The target was a DUF2947 family protein from Clostridia.

Target sequence: MAEKAGDYLSIEDFKYYWRFSDEKYAVLSEQELSTISVISKDEVEKEWIRICEKEIFQESAYINDIVHHSAPVLIKDCQWGKNEDKTREAFETFFSELNVDKILVYYDCENGLQLPINLFCTKWSDFCYPSDLVLILLPSVMVVYYEDIVYGPYRI

Starting nanobody (VHH), with residues numbered sequentially along the chain: QVQLQESGGGLVQAGGSLRLSCAASGTILSINSNGWYRQAPGKEREFVATILSSGNTYYADSVKGRFTISRDNAKNTVYLQMNSLKPEDTAVYYCAVLVIEVGFRRYWGQGTQVTVSS

Structure prediction before any mutation:
């Protein structure tokens, strides 16, 4: 998946960079920030349409199941401030079964990141706000963070 | 199309209270969680509070114990009760929602100014 993504930009070009640069919150170090690439808007839109548009318009989409809380659950109780370590360990367990070292994280149809799996697992709550719906993409698999739950996995 | 209207901002003395409202209207297919963010002059936007469809709430550390988020589902309105206001709370407050059916776009209100004088 990462090898098929379009152009990458520096983290400072990310629309929601303010999430990582605010000194009041869990700020990523300069070293950590340097490992993150911003996926171009065109590439995010292309992948978003491929993954989500068909599902939205076809009514039996896994997206509809997720927003109605009826989809298969991979990780439950992914609560900020309460289950940080448990959620990290669950992500680590899931990703350890895959032979990749980077993931894509899509926040909407225009904004996505590529980052190391270990950074994501360690700092998952900095990448997944409670009010987000986050697509977490691997080469052939997707999981979805939504309202304190990770749904999936889905073949893509 | 989703329309968001914030209200309830204004000028208040330190120690005072304000209640912000965010009313969502328009052609709405699915609106997920509702949140409040704020941005002070010369500062980055920051998270303030969110309420999930489950009823779970989350607060930034700087506002815990002073602010309370709540929702009136009948009115499609989310409230932010802000008590014990401090000059550091001065900012433009933004309401945000996630609309699933239009590509998971996040829509923001235009913001309401809160000014806390000492």
């Amino acid at each position: 998946m990462a090898e098929k993504a379009g152009d990458y930009l520096s983290i400072e070009d990310f629309k929601y960079y303010w999430r990582f640069s605010d000194e009041k919150y869990a700020v990523l170090s300069e070293q950590e920030l340097s490992t993150i690439s911003v996926i171009s808007k065109d590439e995010v839109e292309k992948e978003w349409i491929r993954i989500c548009e068909k599902e939205i318009f076809q009514e039996s989409a896994y997206i509809n199941d997720i927003v109605h809380h009826s989809a298969p659950v991979l990780i439950k109780d992914c609560q900020w401030g309460k289950n940080e370590d448990k959620t990290r360990e669950a992500f680590e367990t899931f990703f350890s079964e895959l032979n990749v070292d980077k993931i894509l994280v899509y926040y909407d149809c225009e904004n996505g990141l590529q980052l190391p799996i270990n950074l994501f697992c360690t700092k998952w709550s900095d990448f997944c706000y409670p009010s987000d719906l986050v697509l977490i993409l691997l080469p052939s698999v997707m999981v979805v963070y939504y309202e304190d739950i990770v749904y999936g996995p889905y073949r893509i | 199309q989703v329309q968001l209207q914030e209200s309830g901002g204004g000028l208040v003395q330190a120690g005072g209270s304000l209640r912000l409202s965010c009313a969502a209207s328009g052609t709405i297919l699915s609106i997920n969680s509702n949140g409040w963010y704020r941005q002070a002059p010369g500062k980055e936007r920051e998270f303030v509070a969110t309420i999930l469809s489950s009823g779970n709430t989350y607060y930034a550390d700087s506002v815990k114990g002073r602010f309370t988020i709540s929702r009136d589902n009948a009115k499609n309105t989310v409230y932010l009760q802000m008590n014990s206001l401090k000059p550091e709370d001065t900012a433009v407050y933004y309401c945000a929602v996630l609309v699933i059916e239009v590509g998971f776009r996040r829509y923001w209100g235009q913001g309401t100014q809160v000014t806390v004088s000492s």

All structures were generated by a model, and effects on binding were predicted from those interfaces rather than measured.

## Candidate 1: Y58N

Y58N, in the binder's CDR2, underperformed the starting design by a wide margin in silico. The tyrosine had packed against target W80, P130 and D148 and hydrogen-bonded to D148. With asparagine, no reliable complex was predicted. The shorter amide probably could neither cover that ring-rich surface nor reach the carboxylate.

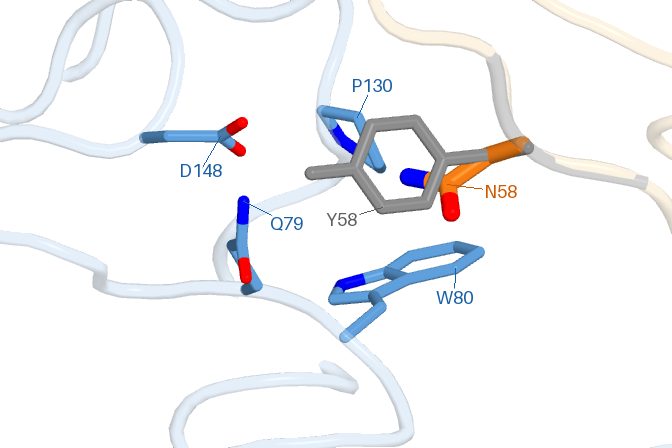
Binder substitution Y58N near target W80, P130 and D148, with the old side chain in gray, the new one in orange and target residues in blue. These views use one predicted model apiece and draw its polar contacts as dashes; the text follows the consensus of the predictions, so the two can differ.

## Candidate 2: T50R

The CDR2 substitution T50R also fell far short of the starting design in silico. Threonine had rested against target P130, whereas the arginine candidate could not be placed on the target with confidence. A long, charged side chain may have been too much for a site that suited a compact one.

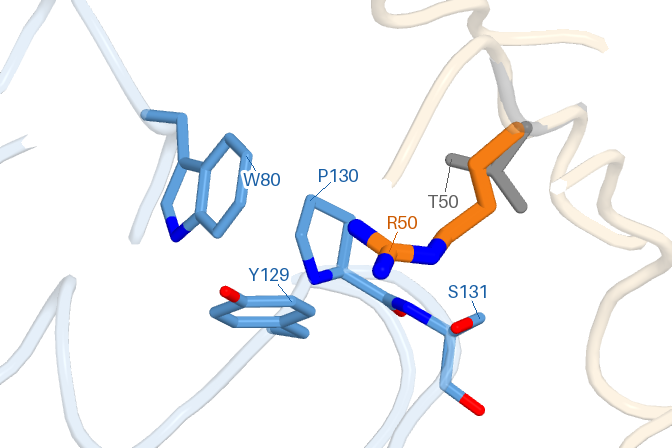
T50R shown with target W80, Y129, P130 and S131.

## Candidate 3: Y58K

With Y58K, the binder again underperformed heavily in silico, and its binding mode was uncertain. Lysine could in principle pair with target D148, but it has no flat face to lay against target W80 and P130. Together with Y58N, this suggested that the aromatic ring mattered and a polar tip alone was insufficient.

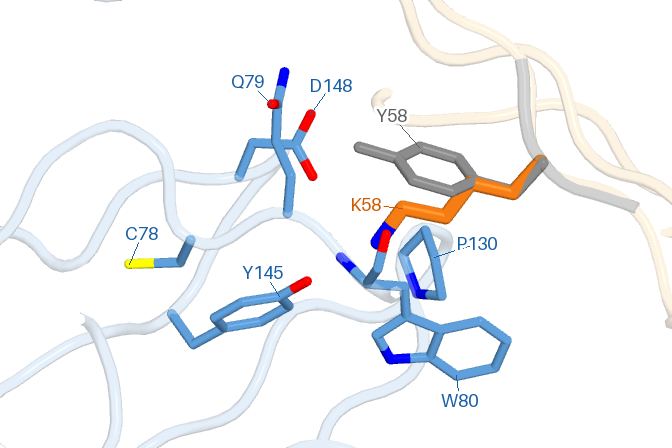
Y58K shown with target W80, P130, Y145 and D148.

## Candidate 4: L98F

L98F, in CDR3, greatly underperformed the starting design in silico. Leucine had packed against target L133, and the phenylalanine candidate yielded no dependable pose. Both residues are hydrophobic, so the bulk and rigidity of the ring were the likelier problem.

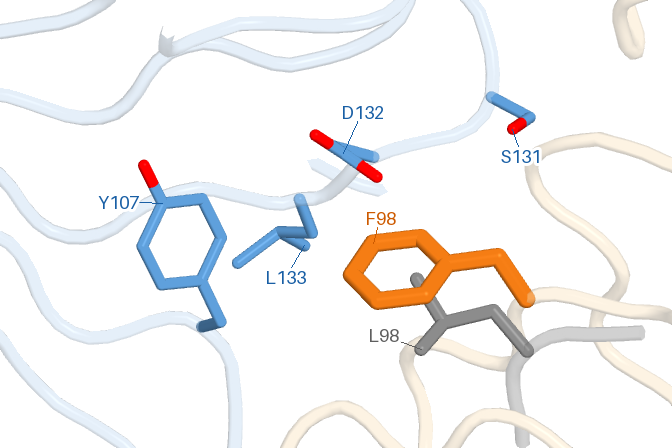
L98F shown with target Y107, S131, D132 and L133.

## Candidate 5: G103P

Introducing G103P into CDR3 led to severe underperformance in silico. The glycine backbone had hydrogen-bonded to target W48; with proline, no convincing complex emerged. Proline lacks an amide hydrogen and restricts backbone angles, either of which could have disturbed this part of the loop.

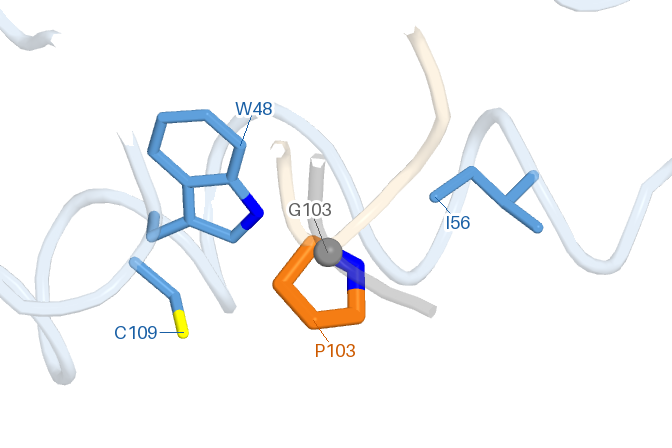
G103P shown with target W48, I56 and C109.

## Candidate 6: V102R

V102R, in CDR3, outperformed the starting design in silico and became the incumbent. Neither valine nor arginine touched the target consistently. Elsewhere, binder E46 lost its salt bridge to target K24, and binder T50 lost its packing on target P130, so the contacts did not explain the gain. Arginine may simply have suited an exposed position near an acidic target.

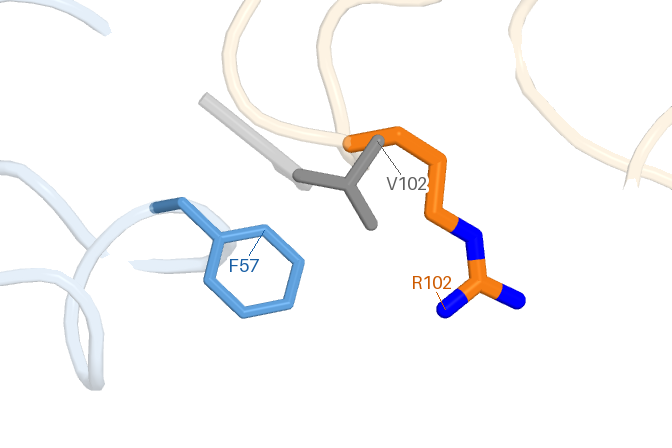
V102R shown with target F57.

## Candidate 7: F104H

Against the new incumbent, the CDR3 substitution F104H underperformed sharply in silico. Phenylalanine had lain against target W48, I63 and L133, and histidine left the complex without a trustworthy pose. A polar imidazole was plausibly a poor match for these hydrophobic neighbors.

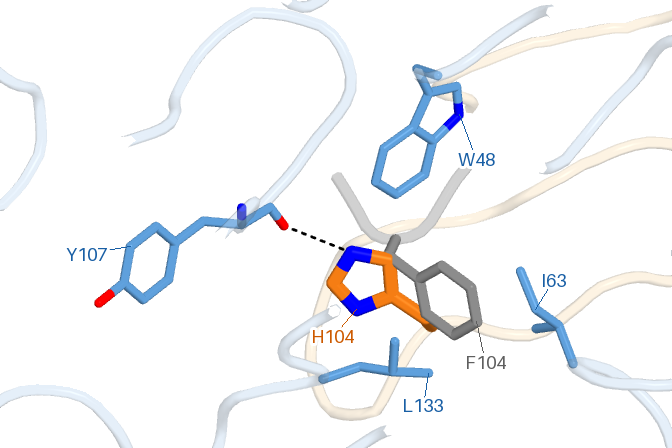
F104H shown with target W48, I63, Y107 and L133.

## Candidate 8: F104G

F104G outperformed the incumbent in silico and was carried forward alongside V102R. Glycine gave up the phenylalanine's packing and only grazed target W48, Y107 and D108, while binder R45 lost its packing on target W18. The ring was thus dispensable, although lost contacts could not account for an improvement. One reading, consistent with F104H, was that glycine let CDR3 settle differently without pressing a polar ring into the hydrophobic patch.

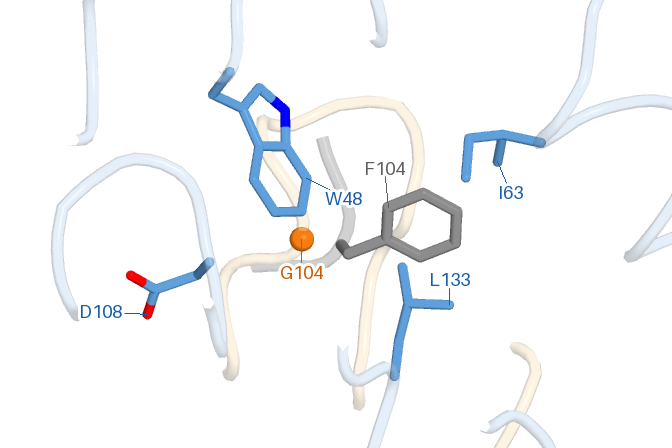
F104G shown with target W48, I63, D108 and L133.

## Candidate 9: N32Q

N32Q, in CDR1, performed on a par with the incumbent in silico and was not retained. Like asparagine, glutamine packed against target Y146 and hydrogen-bonded to it. The extra methylene appeared to be tolerated without adding anything.

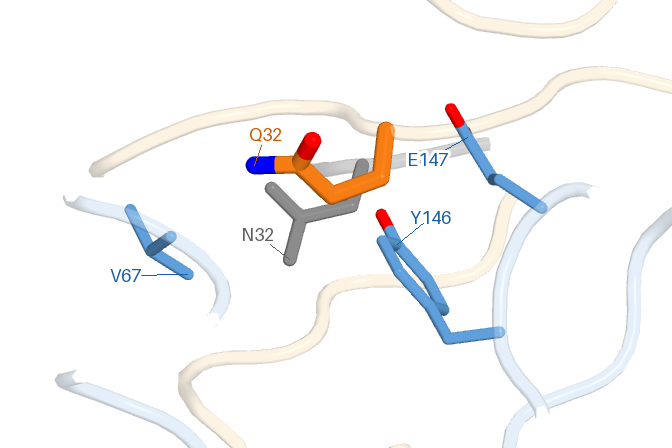
N32Q shown with target V67, Y146 and E147.

## Candidate 10: L98F

Tested on the binder carrying V102R and F104G, L98F markedly underperformed the incumbent in silico. Leucine here only brushed target S131, D132 and L133, yet phenylalanine once more gave no reliable pose. This pointed to difficulty accommodating the ring more than to the loss of leucine's contacts.

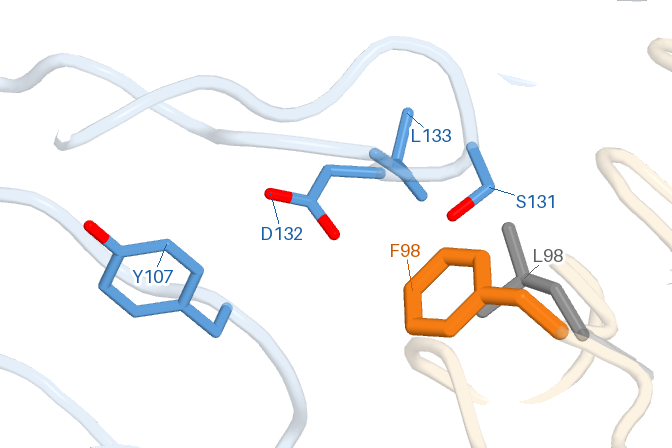
L98F shown with target Y107, S131, D132 and L133.

## Candidate 11: I100L

The CDR3 substitution I100L outperformed the incumbent in silico and joined V102R and F104G. Leucine packed against the same target residues as isoleucine: I63 and V67 in a helix, and Y146 in a strand. The differences lay nearby, where binder L98 gained packing on target Y146 and the backbones of binder R102 and G103 formed hydrogen bonds to target E59. Moving the side-chain branch away from the backbone may have let the loop seat better while preserving its hydrophobic fit.

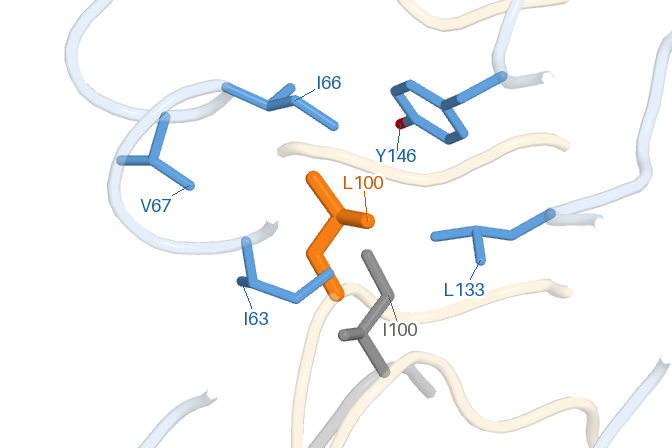
I100L shown with target I63, I66, V67, L133 and Y146.

## Candidate 12: E101D

Shortening a CDR3 side chain with E101D produced a candidate that underperformed the incumbent in silico. Glutamate had made marginal contact with target E59, and aspartate did so with target V67 instead. Binder E44 gained a hydrogen bond to the target W18 backbone, and binder L100 gained packing on target L133. However, binder L98 no longer packed on target Y146, and the R102 and G103 backbone bonds to target E59 disappeared, suggesting an unfavorable shift of the loop.

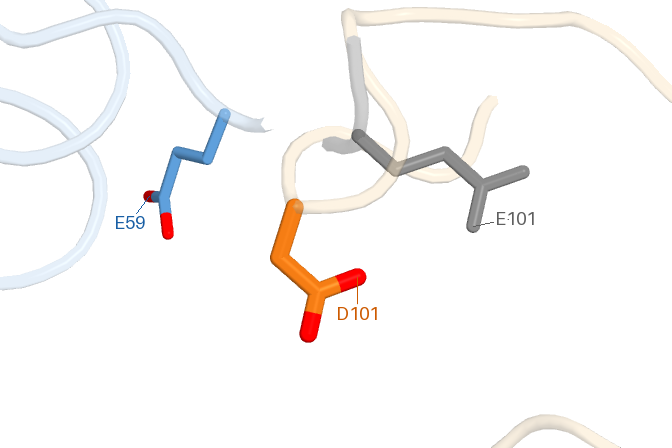
E101D shown with target E59.

## Candidate 13: N32S

In silico, the CDR1 substitution N32S underperformed the incumbent. Asparagine by now only skimmed target Y146 and E147, as did serine. Binder L100 gained packing on target L133, but CDR3 lost its backbone hydrogen bonds from R102 to target E59 and from G103 to target E59 and Y62. Since glutamine had been tolerated, an amide at position 32 may have indirectly supported the neighboring loop.

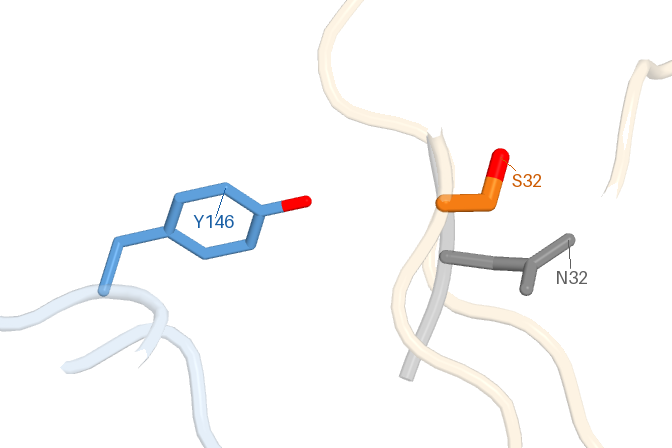
N32S shown with target Y146.

## Candidate 14: T50H

T50H, in CDR2, underperformed in silico, leaving the incumbent unchanged. Histidine kept threonine's packing on target P130 and S131 and added a hydrogen bond to S131; binder L52 and L100 also gained packing on target S131 and L133, respectively. In exchange, framework Y37 lost its own hydrogen bond to target S131, and the CDR3 backbone bonds to target E59 were lost. As with arginine, the larger side chain may have crowded the interface.

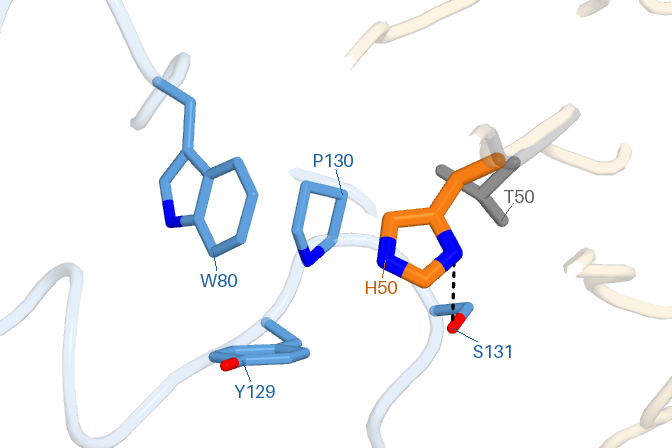
T50H shown with target W80, Y129, P130 and S131.

## Candidate 15: I31F

The candidate bearing I31F in CDR1 underperformed the incumbent in silico. Isoleucine had lightly touched target Y146, but phenylalanine found no stable partner. Binder E46 gained packing and a hydrogen bond with target Y25, and binder L100 gained packing on target L133. These apparently did not offset the loss of the binder G103 backbone bonds to target E59 and Y62.

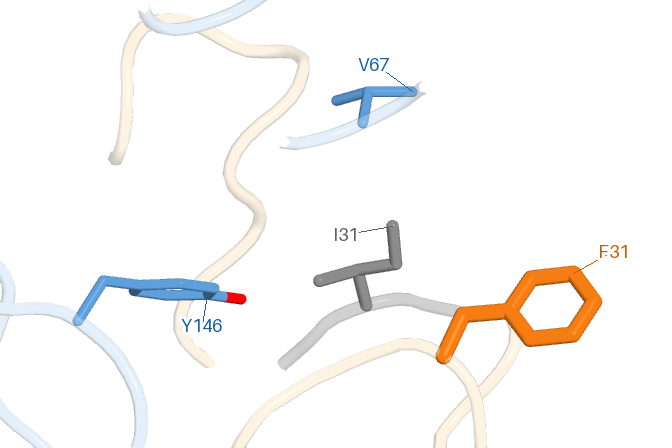
I31F shown with target V67 and Y146.

## Candidate 16: L98M

L98M, in CDR3, underperformed the incumbent substantially in silico. Leucine had packed against target L133 and Y146, whereas methionine left the binder's placement unresolved. Because both a flexible chain and an aromatic ring fared poorly here, the site seemed to favor leucine's compact, branched shape over hydrophobicity in general.

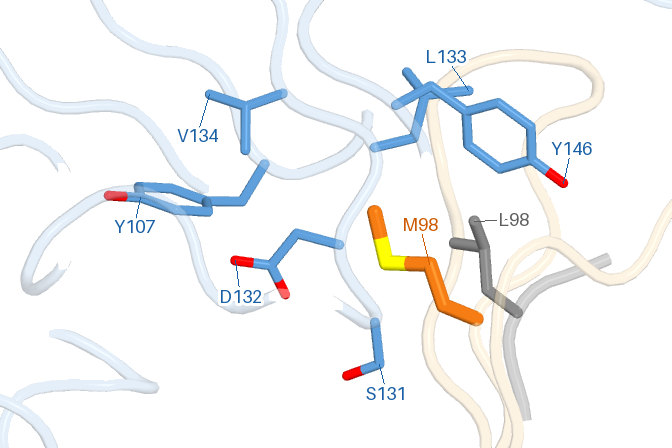
L98M shown with target S131, D132, L133 and Y146.

## Candidate 17: L52T

The CDR2 substitution L52T strongly underperformed the incumbent in silico and was not kept. Threonine still packed against target E147, as leucine had, so the contacts offered no clear explanation. A smaller, more polar side chain may have covered this surface less well.

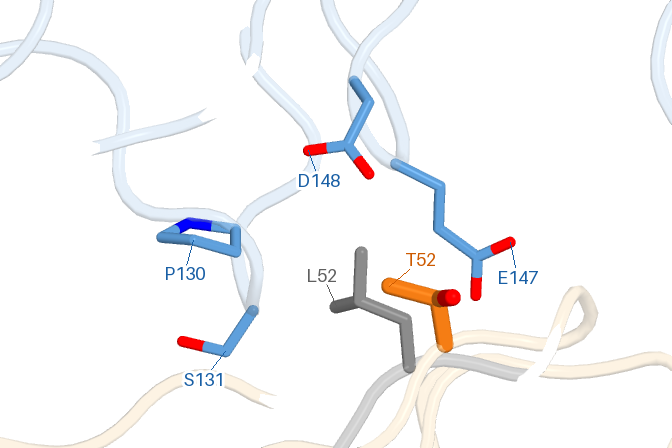
L52T shown with target P130, S131, E147 and D148.

## Resulting design

The best design overall was candidate 11, which combined I100L, V102R and F104G, all in CDR3. It far outperformed the starting design in silico, and its interface was predicted with confidence.

Final sequence: QVQLQESGGGLVQAGGSLRLSCAASGTILSINSNGWYRQAPGKEREFVATILSSGNTYYADSVKGRFTISRDNAKNTVYLQMNSLKPEDTAVYYCAVLVLERGGRRYWGQGTQVTVSS

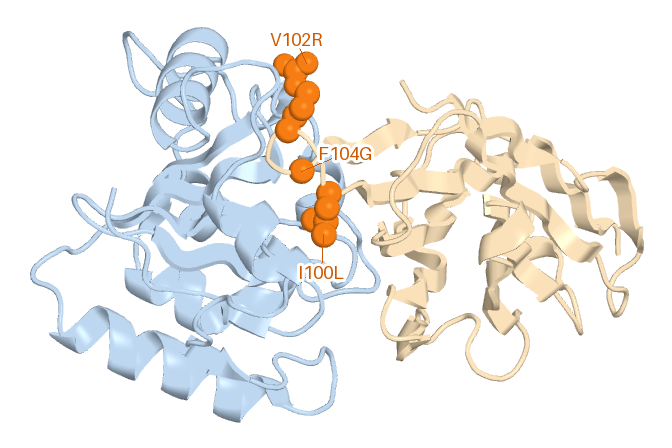
The final complex, with the target in pale blue, the binder in pale orange and side chains that differ from the start as orange spheres.

## What the predictions favored

On the CDR2 side of the binder, the predictions favored tyrosine at 58, packed against target W80 and P130 and hydrogen-bonded to target D148. They also preferred compact threonine at 50, against target P130 and S131, and leucine at 52, against target E147. Several binder contacts were present but never tested by substitution: S33 and S53 hydrogen-bonded to target E147, N56 to target D148 and Y37 to target S131, while F47 packed on target W80 and Y129 and R106 formed a salt bridge with target D132.

In CDR3, the predictions favored leucine at both 98 and 100, covering the hydrophobic surface formed by target I63, V67, L133 and Y146. Arginine at 102 and glycine at 103 and 104 suited a loop whose backbone hydrogen-bonded to target E59 and Y62. Glutamate was preferred to aspartate at binder position 101, and either amide side chain served at 32.

The predictions disfavored larger residues at binder position 50, nonaromatic replacements at 58, phenylalanine or methionine at 98, proline at 103, histidine at 104, threonine at 52, serine at 32 and phenylalanine at 31. Extra contacts elsewhere brought no predicted benefit when the CDR3 backbone gave up hydrogen bonds to target E59.